Scientist: The target is the bacterial 9.5 kDa culture filtrate antigen cfp10A.

Its sequence is: MSVTVSIPTIMRGLTGGEKRVQAEGATLSALIENLDANHPGLAERLLKDGKLNRFVNIYVDDEDVRFAGGLAAEVPEGASVTILPAVAGGAPDLR

The starting minibinder is: SDDELARIYKEMEEVLLGMEAIALRHGVPEDEIERLVKHALALKDPGAFWFLISQFRRILEASQRGDTAGVKRAFREAIRNIKERVKAQ

Structure prediction before any mutation:
């Protein structure tokens, strides 16, 4: 029923130090809602203005969700979801 | 004020995400990433954001050159520099 979600180091203060947590959701958007319900603050880090944060990449198994429907991406039963930090293509706000 | 600090911490998180991303790409040990994050989140002074940007820039430049040893050195230096800044506040 649930899937394992891997959490980047910077966000682990929101998961009580856990690098992997369990979550539920058949789509990425539902999964993020469930993550935030159990670990308040995660949705704010993963979403900016209703869109995926440009400084994170999210993979369902080995597939980047941006190429699999974004927030509508399917999360199969038993999938591994990986949230990784990203340097957004030389983003100006980090220069 | 508390509102200004909250905004500064949010912006610092974006920089720290970038630092962690490069660290992972270049095989920086996870305990070093954890140490850097711990010290960075203890920064409370108004210049902390620009200071972290300066540390990130050095790490990013080494990564852009493909210099993994340079990335690891810059990351360890950042840990030291951040730790010392926390001590000075």
């Amino acid at each position: 029923m649930s899937v394992t979600v891997s959490i980047p180091t910077i966000m682990r203060g929101l998961t009580g130090g856990e690098k992997r947590v369990q979550a539920e959701g058949a789509t990425l958007s539902a999964l993020i809602e469930n993550l935030d319900a159990n670990h308040p603050g995660l949705a704010e880090r993963l979403l900016k203005d209703g869109k995926l944060n440009r400084f994170v990449n999210i993979y369902v198994d080995d597939e980047d969700v941006r190429f699999a429907g974004g927030l509508a991406a399917e999360v199969p039963e038993g999938a591994s979801v990986t949230i990784l930090p990203a340097v957004a293509g030389g983003a100006p706000d980090l220069r | 004020s508390d509102d200004e600090l909250a905004r500064i911490y949010k912006e610092m998180e974006e920089v720290l995400l970038g630092m962690e991303a490069i660290a992972l790409r270049h095989g920086v040990p996870e305990d070093e990433i954890e140490r850097l994050v711990k010290h960075a989140l203890a920064l409370k002074d108004p210049g902390a954001f620009w200071f972290l940007i300066s540390q990130f820039r050095r790490i990013l430049e080494a990564s852009q050159r493909g210099d993994t040893a340079g990335v690891k050195r810059a990351f360890r230096e950042a840990i030291r520099n951040i730790k010392e800044r926390v001590k000075a506040q």

Colleague: Every structure and effect on binding here is a computed prediction, presumably a sensible estimate, but not a measurement.

Scientist: The first candidate carries E20D+I53Y. How does it fare?

Colleague: It is a poorer predicted binder, so the starting design remains the current lead. Binder E20, on helix 1, rests against target P8, T9 and P85, and hydrogen bonds to T9 and to the backbone of T9 and I10. Binder I53, on helix 3, meets target L94. With a shorter acid at one site and a bulkier ring at the other, the binder cannot be placed reliably. Either mutation could be responsible.

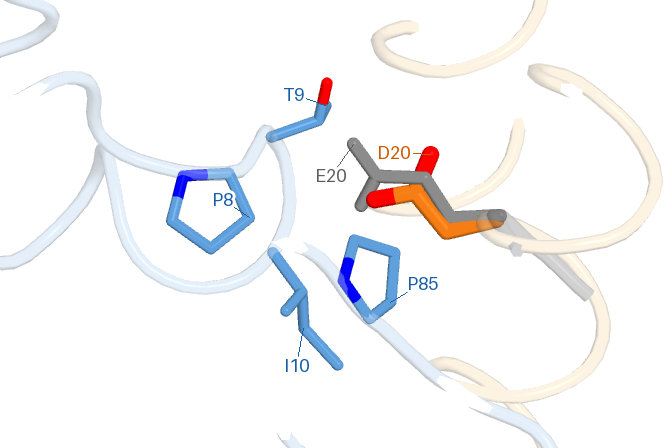
Binder mutation E20D, with the old side chain in gray, the new one in orange, and target P8, T9, I10 and P85 in blue. In every panel, a dashed line is a polar contact in that particular model; a bond that most other predictions lack is treated as absent in the text.

Scientist: What about E11K+E13Y, both on helix 1?

Colleague: The modelled interaction gets stronger, and this becomes the current lead. Binder E11 has no consistent partner, whereas K11 hydrogen bonds to the backbone of target R95. Binder Y13 gives up the glutamate's salt bridge to target R45 but still lies against I10 and R45. Binder E14 also gains a salt bridge to target K48. An aromatic ring may suit the nonpolar parts of isoleucine and arginine, though the credit cannot be divided between the mutations.

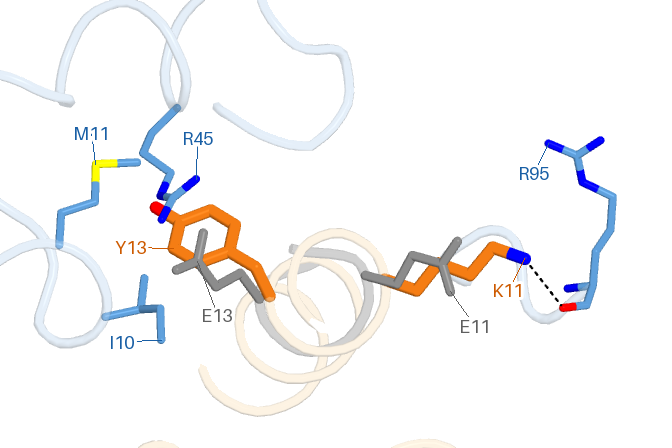
E11K+E13Y beside target I10, M11, R45 and R95.

Scientist: What does G18A+L60K do?

Colleague: It weakens the modelled interaction and is dropped. On binder helix 1, G18 only grazes target V87 and P92, while alanine settles against P92. On helix 3, L60 brushes target G90 and A91, and lysine keeps just a faint contact with A91. These small changes do not explain the decline.

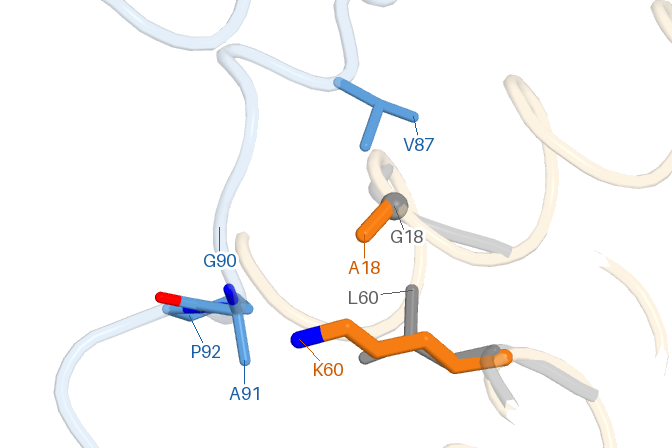
G18A+L60K near target V87, G90, A91 and P92.

Scientist: And L60S by itself?

Colleague: Predicted binding is essentially unchanged, and the current lead stays. The small, polar serine loses the leucine's glancing contacts with target G90 and A91, which suggests that they contribute little.

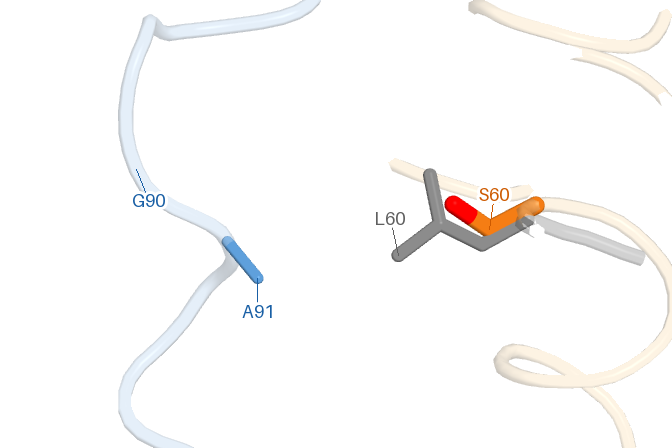
L60S with target G90 and A91.

Scientist: How does E14Q+E34H compare?

Colleague: It is a much poorer predicted binder. In the current lead, E14 on helix 1 pairs with target K48 and leans on F55, while E34 on helix 2 pairs with target R12 and leans on T9. The candidate has no dependable bound arrangement. Removing two negative charges opposite basic residues is a plausible cause, but their separate costs are unknown.

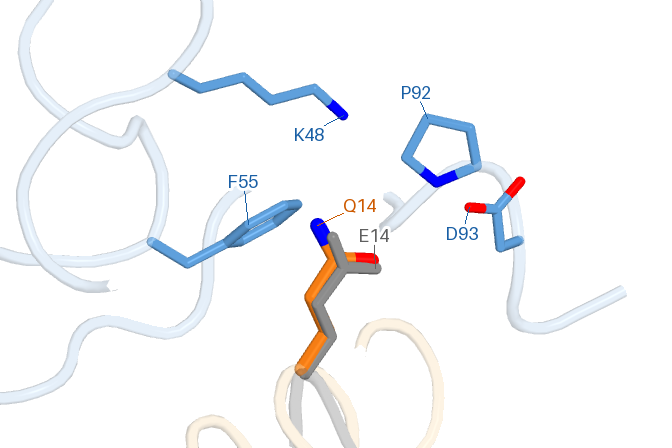
E14Q with target K48, F55, P92 and D93.

Scientist: Suppose the mutations are E20D+F56L.

Colleague: The modelled interaction gets far weaker, and the binder's position becomes uncertain. Aspartate shortens the side chain that hydrogen bonds to target T9 and I10. On binder helix 3, leucine replaces the F56 ring that lies against target P92 and L94. Lost reach, lost nonpolar surface or both could matter, and neither mutation is kept.

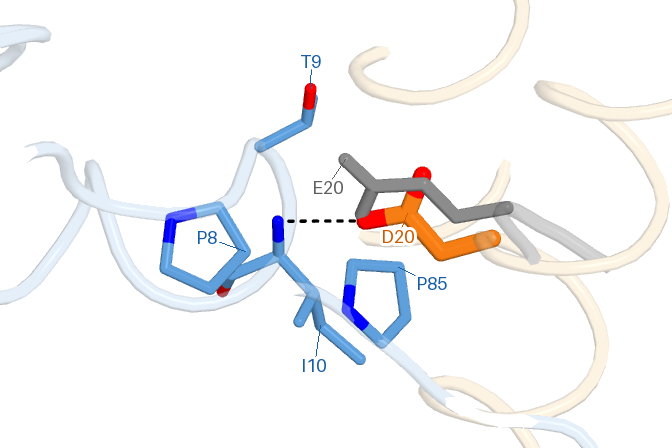
E20D facing target P8, T9, I10 and P85.

Scientist: What happens with E34K alone?

Colleague: That gives a poorer predicted binder, so E34 stays. Lysine still touches target T9, but the salt bridge to target R12 gives way to two positive charges close together. Since the packing survives, the charge reversal is the likely cost.

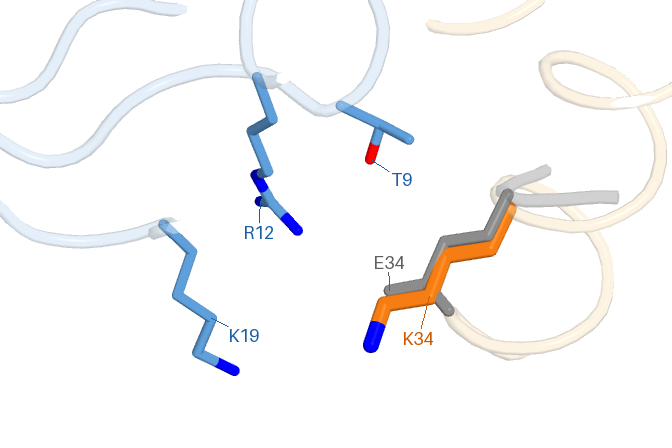
E34K alongside target T9, R12 and K19.

Scientist: Back on helix 1, how does Y13H do?

Colleague: The modelled interaction gets weaker, and tyrosine is retained. Histidine keeps the contacts with target I10 and R45 and even adds a hydrogen bond to R45. Perhaps its smaller, more polar ring covers that patch less well. An extra hydrogen bond need not be a net gain, because both partners must give up bonds to water.

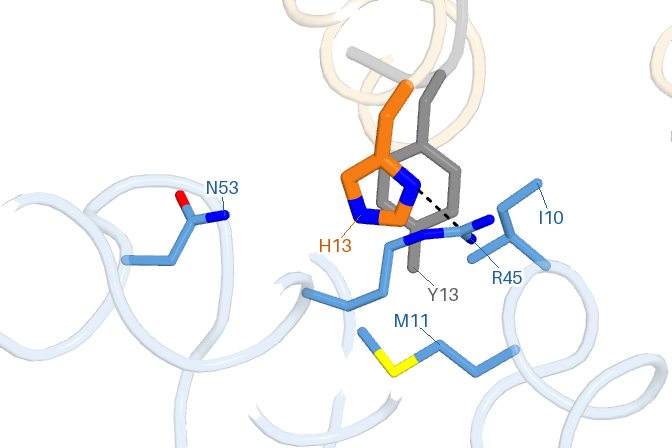
Y13H among target I10, M11, R45 and N53.

Scientist: What comes of V15G+E20A?

Colleague: A much poorer predicted binder, with no trustworthy placement on the target, so it is set aside. Binder V15 only skims target P92 and L94, but glycine there could loosen helix 1. Alanine at binder position 20 cannot make any of the glutamate's side-chain hydrogen bonds to target T9 and I10. Both effects may contribute.

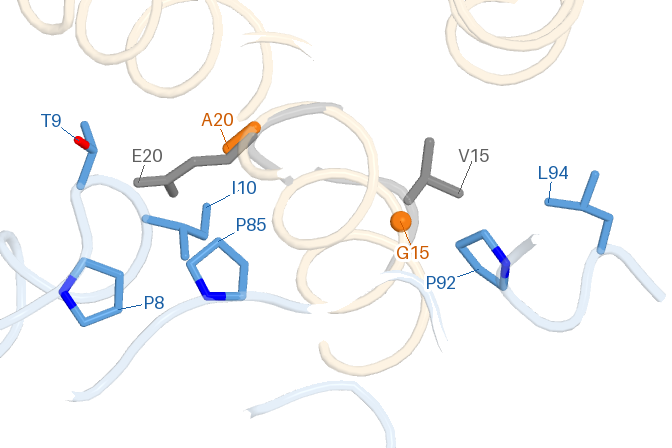
V15G+E20A, laid onto the earlier design's pose, with target P8, T9, I10, P85, P92 and L94.

Scientist: And the candidate with K11Y+E20D?

Colleague: Its modelled interaction is far weaker, leaving the current lead in place. It replaces the lysine that hydrogen bonds to the backbone of target R95 and shortens the acid facing target T9 and I10. The complex is too uncertain to read new contacts from. E20D is a recurring suspect, but so far it has always had a companion.

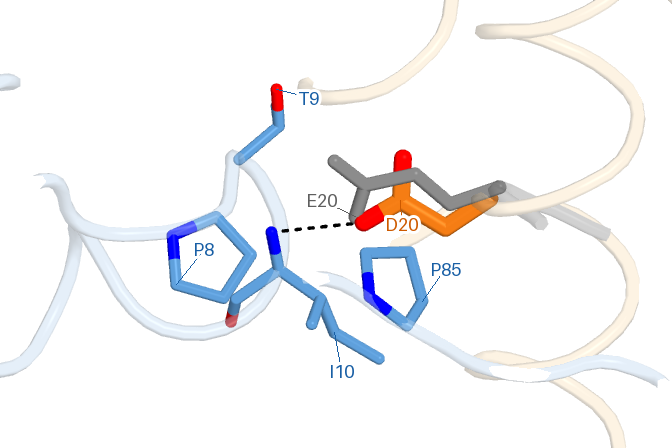
E20D next to target P8, T9, I10 and P85.

Scientist: What is the effect of G18M?

Colleague: It makes a better predicted binder and joins E11K+E13Y in the current lead. Where glycine hardly reaches target V87 and P92, methionine fits against both and against F55. Binder I22 also gains contact with target V87. The long, flexible, nonpolar side chain probably fills space over this hydrophobic patch, of which the earlier alanine reaches only P92.

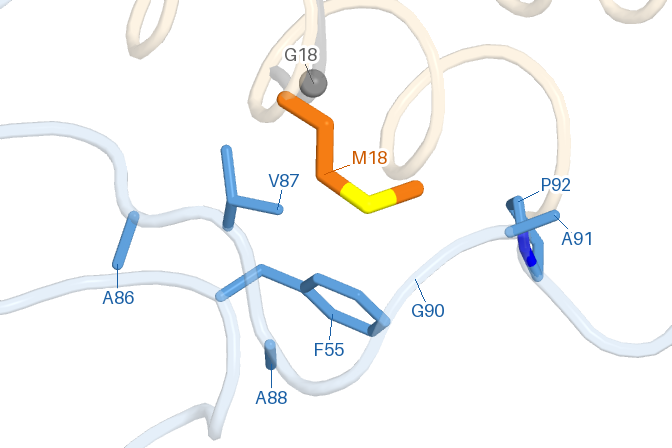
G18M with nearby target residues, including F55, V87 and P92.

Scientist: What does E20D do on its own?

Colleague: The modelled interaction gets much weaker, so E20 stays. Aspartate keeps the hydrogen bond to the backbone of target I10 and the contact with P85. It loses the hydrogen bonds to T9 and the packing against P8 and T9. The charge is identical and the side chain is just one methylene shorter, so this site seems to depend on reach.

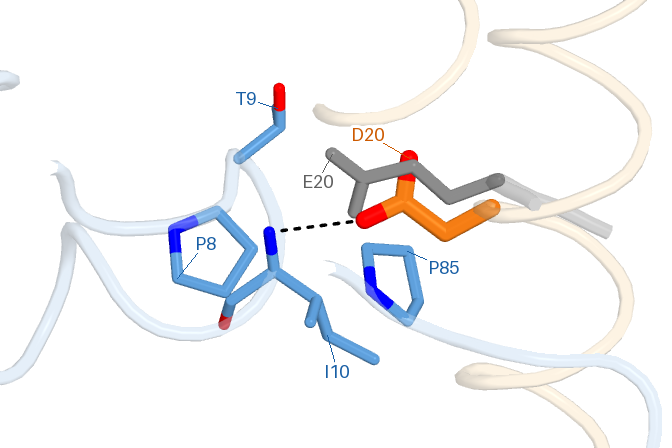
E20D opposite target P8, T9, I10 and P85.

Scientist: Over on helix 2, what about E30T?

Colleague: That candidate is a far poorer predicted binder and is discarded. Binder E30 forms salt bridges with both R12 and K19 of the target, while threonine makes no lasting contact. A short, neutral side chain apparently cannot stand in for an acid at this basic patch.

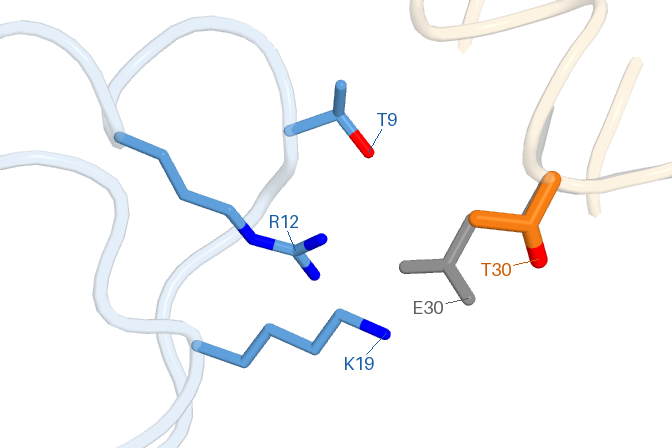
E30T near target T9, R12 and K19.

Scientist: How does E14G+E30A turn out?

Colleague: Predicted binding falls steeply, and no reliable complex emerges. Glycine removes the side chain resting on target F55 and may destabilize binder helix 1. Alanine removes the charge that pairs with target R12 and K19. That agrees with E30T, although E14G may add its own cost. Both glutamates are kept.

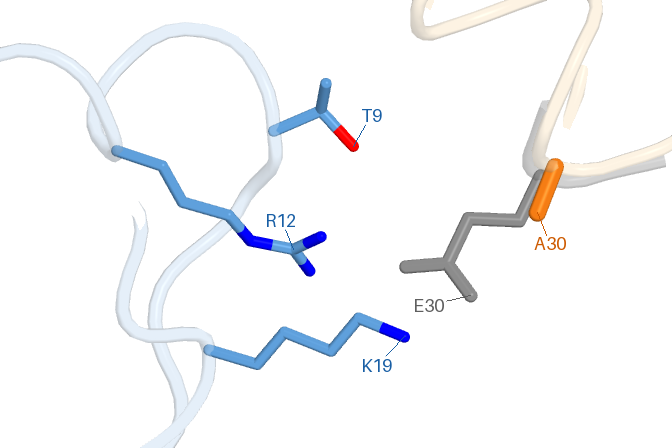
E30A beside target T9, R12 and K19.

Scientist: And F49Y, on helix 3?

Colleague: The modelled interaction holds about level, and the mutation is not adopted. Binder F49 just brushes target D93, and tyrosine finds no regular partner. A hydrogen bond from binder Y13 to the backbone of target I10 also disappears, with little apparent effect. Position 49 looks peripheral.

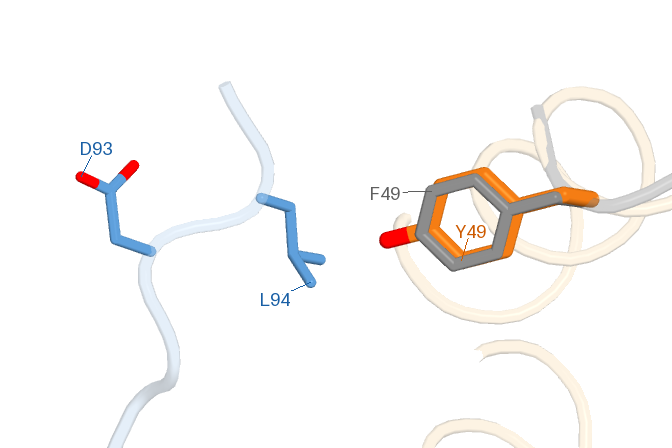
F49Y with target D93 and L94.

Scientist: Where does K10E+L60F land?

Colleague: It is a much better predicted binder and becomes the current lead. Binder K10, on helix 1, has no stable contact in the preceding lead, and in the starting design it sits near the like-charged target K48. Glutamate forms a salt bridge with K48. Binder position 60 goes from no consistent contact to a light touch on target V87, and binder Y13 loses its hydrogen bond to the backbone of target I10. The new charge pair is an appealing explanation, but neither mutation is tried alone.

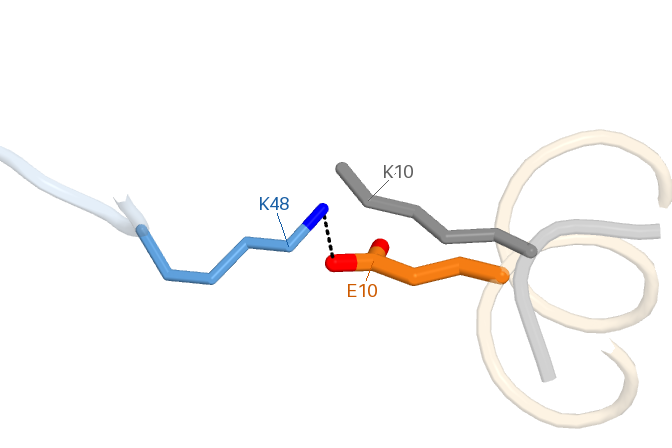
K10E and target K48.

Scientist: What follows from K11D+Y13F?

Colleague: The modelled interaction gets far weaker, so neither is carried forward. Binder K11, which by now hydrogen bonds to the backbone of target D93, becomes an aspartate paired with target R45. Binder F13 keeps contact with target I10 and R45 and adds M11. However, the whole binder shifts. Its I8 gains contacts with target R54 and P92, and its Y9 with target F55, while its M18, A21 and I22 lose target P92, A86 and V87, respectively. The new contacts presumably fail to repay those losses, and either mutation could drive the shift.

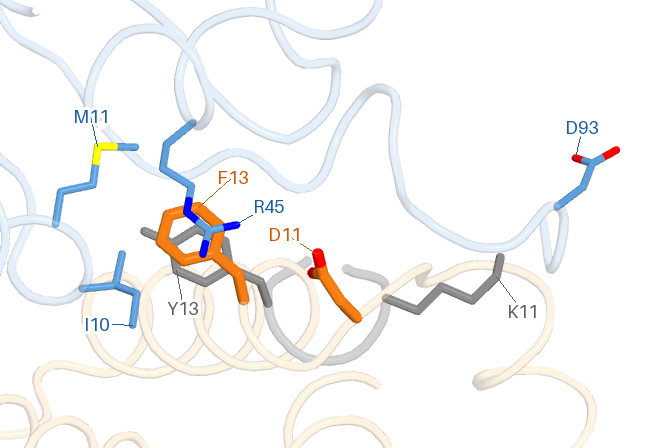
K11D+Y13F with target I10, M11, R45 and D93.

Scientist: Which design is best overall?

Colleague: The one carrying K10E+E11K+E13Y+G18M+L60F, a far better predicted binder than the start, with a confidently modelled interface.

Its sequence is: SDDELARIYEKMYEVLLMMEAIALRHGVPEDEIERLVKHALALKDPGAFWFLISQFRRIFEASQRGDTAGVKRAFREAIRNIKERVKAQ

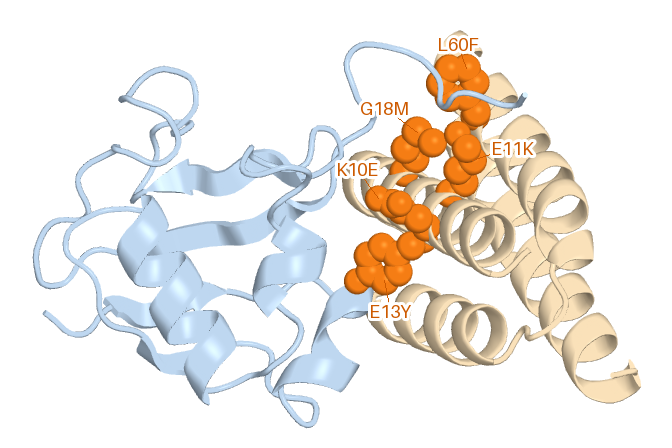
The whole final complex, with the target in pale blue, the binder in pale orange, and side chains that differ from the start as orange spheres.

Scientist: So what does this target want from a binder?

Colleague: The predictions favor a largely nonpolar face on helix 1, with tyrosine at 13 against target I10 and R45, and methionine at 18 against target F55, V87 and P92. Binder L16, L17, A21, I22 and L24 complete that face, supported by I33 and V37 near target T9, though none of these is varied. Binder W50 and I53 cover target L94.

They also favor well-placed glutamates. The clearest cases are binder E20, hydrogen bonding to target T9 and I10, E30 pairing with target R12 and K19, and E34 pairing with target R12. Support for binder E10 opposite target K48, E14 against target F55, and K11 near the target's tail comes only from paired mutations.

The predictions argue against shortening binder E20, neutralizing E30, putting a positive charge at 34 or swapping Y13 for histidine. New contacts also seem a poor trade when they pull helix 1 away from target A86, V87 and P92.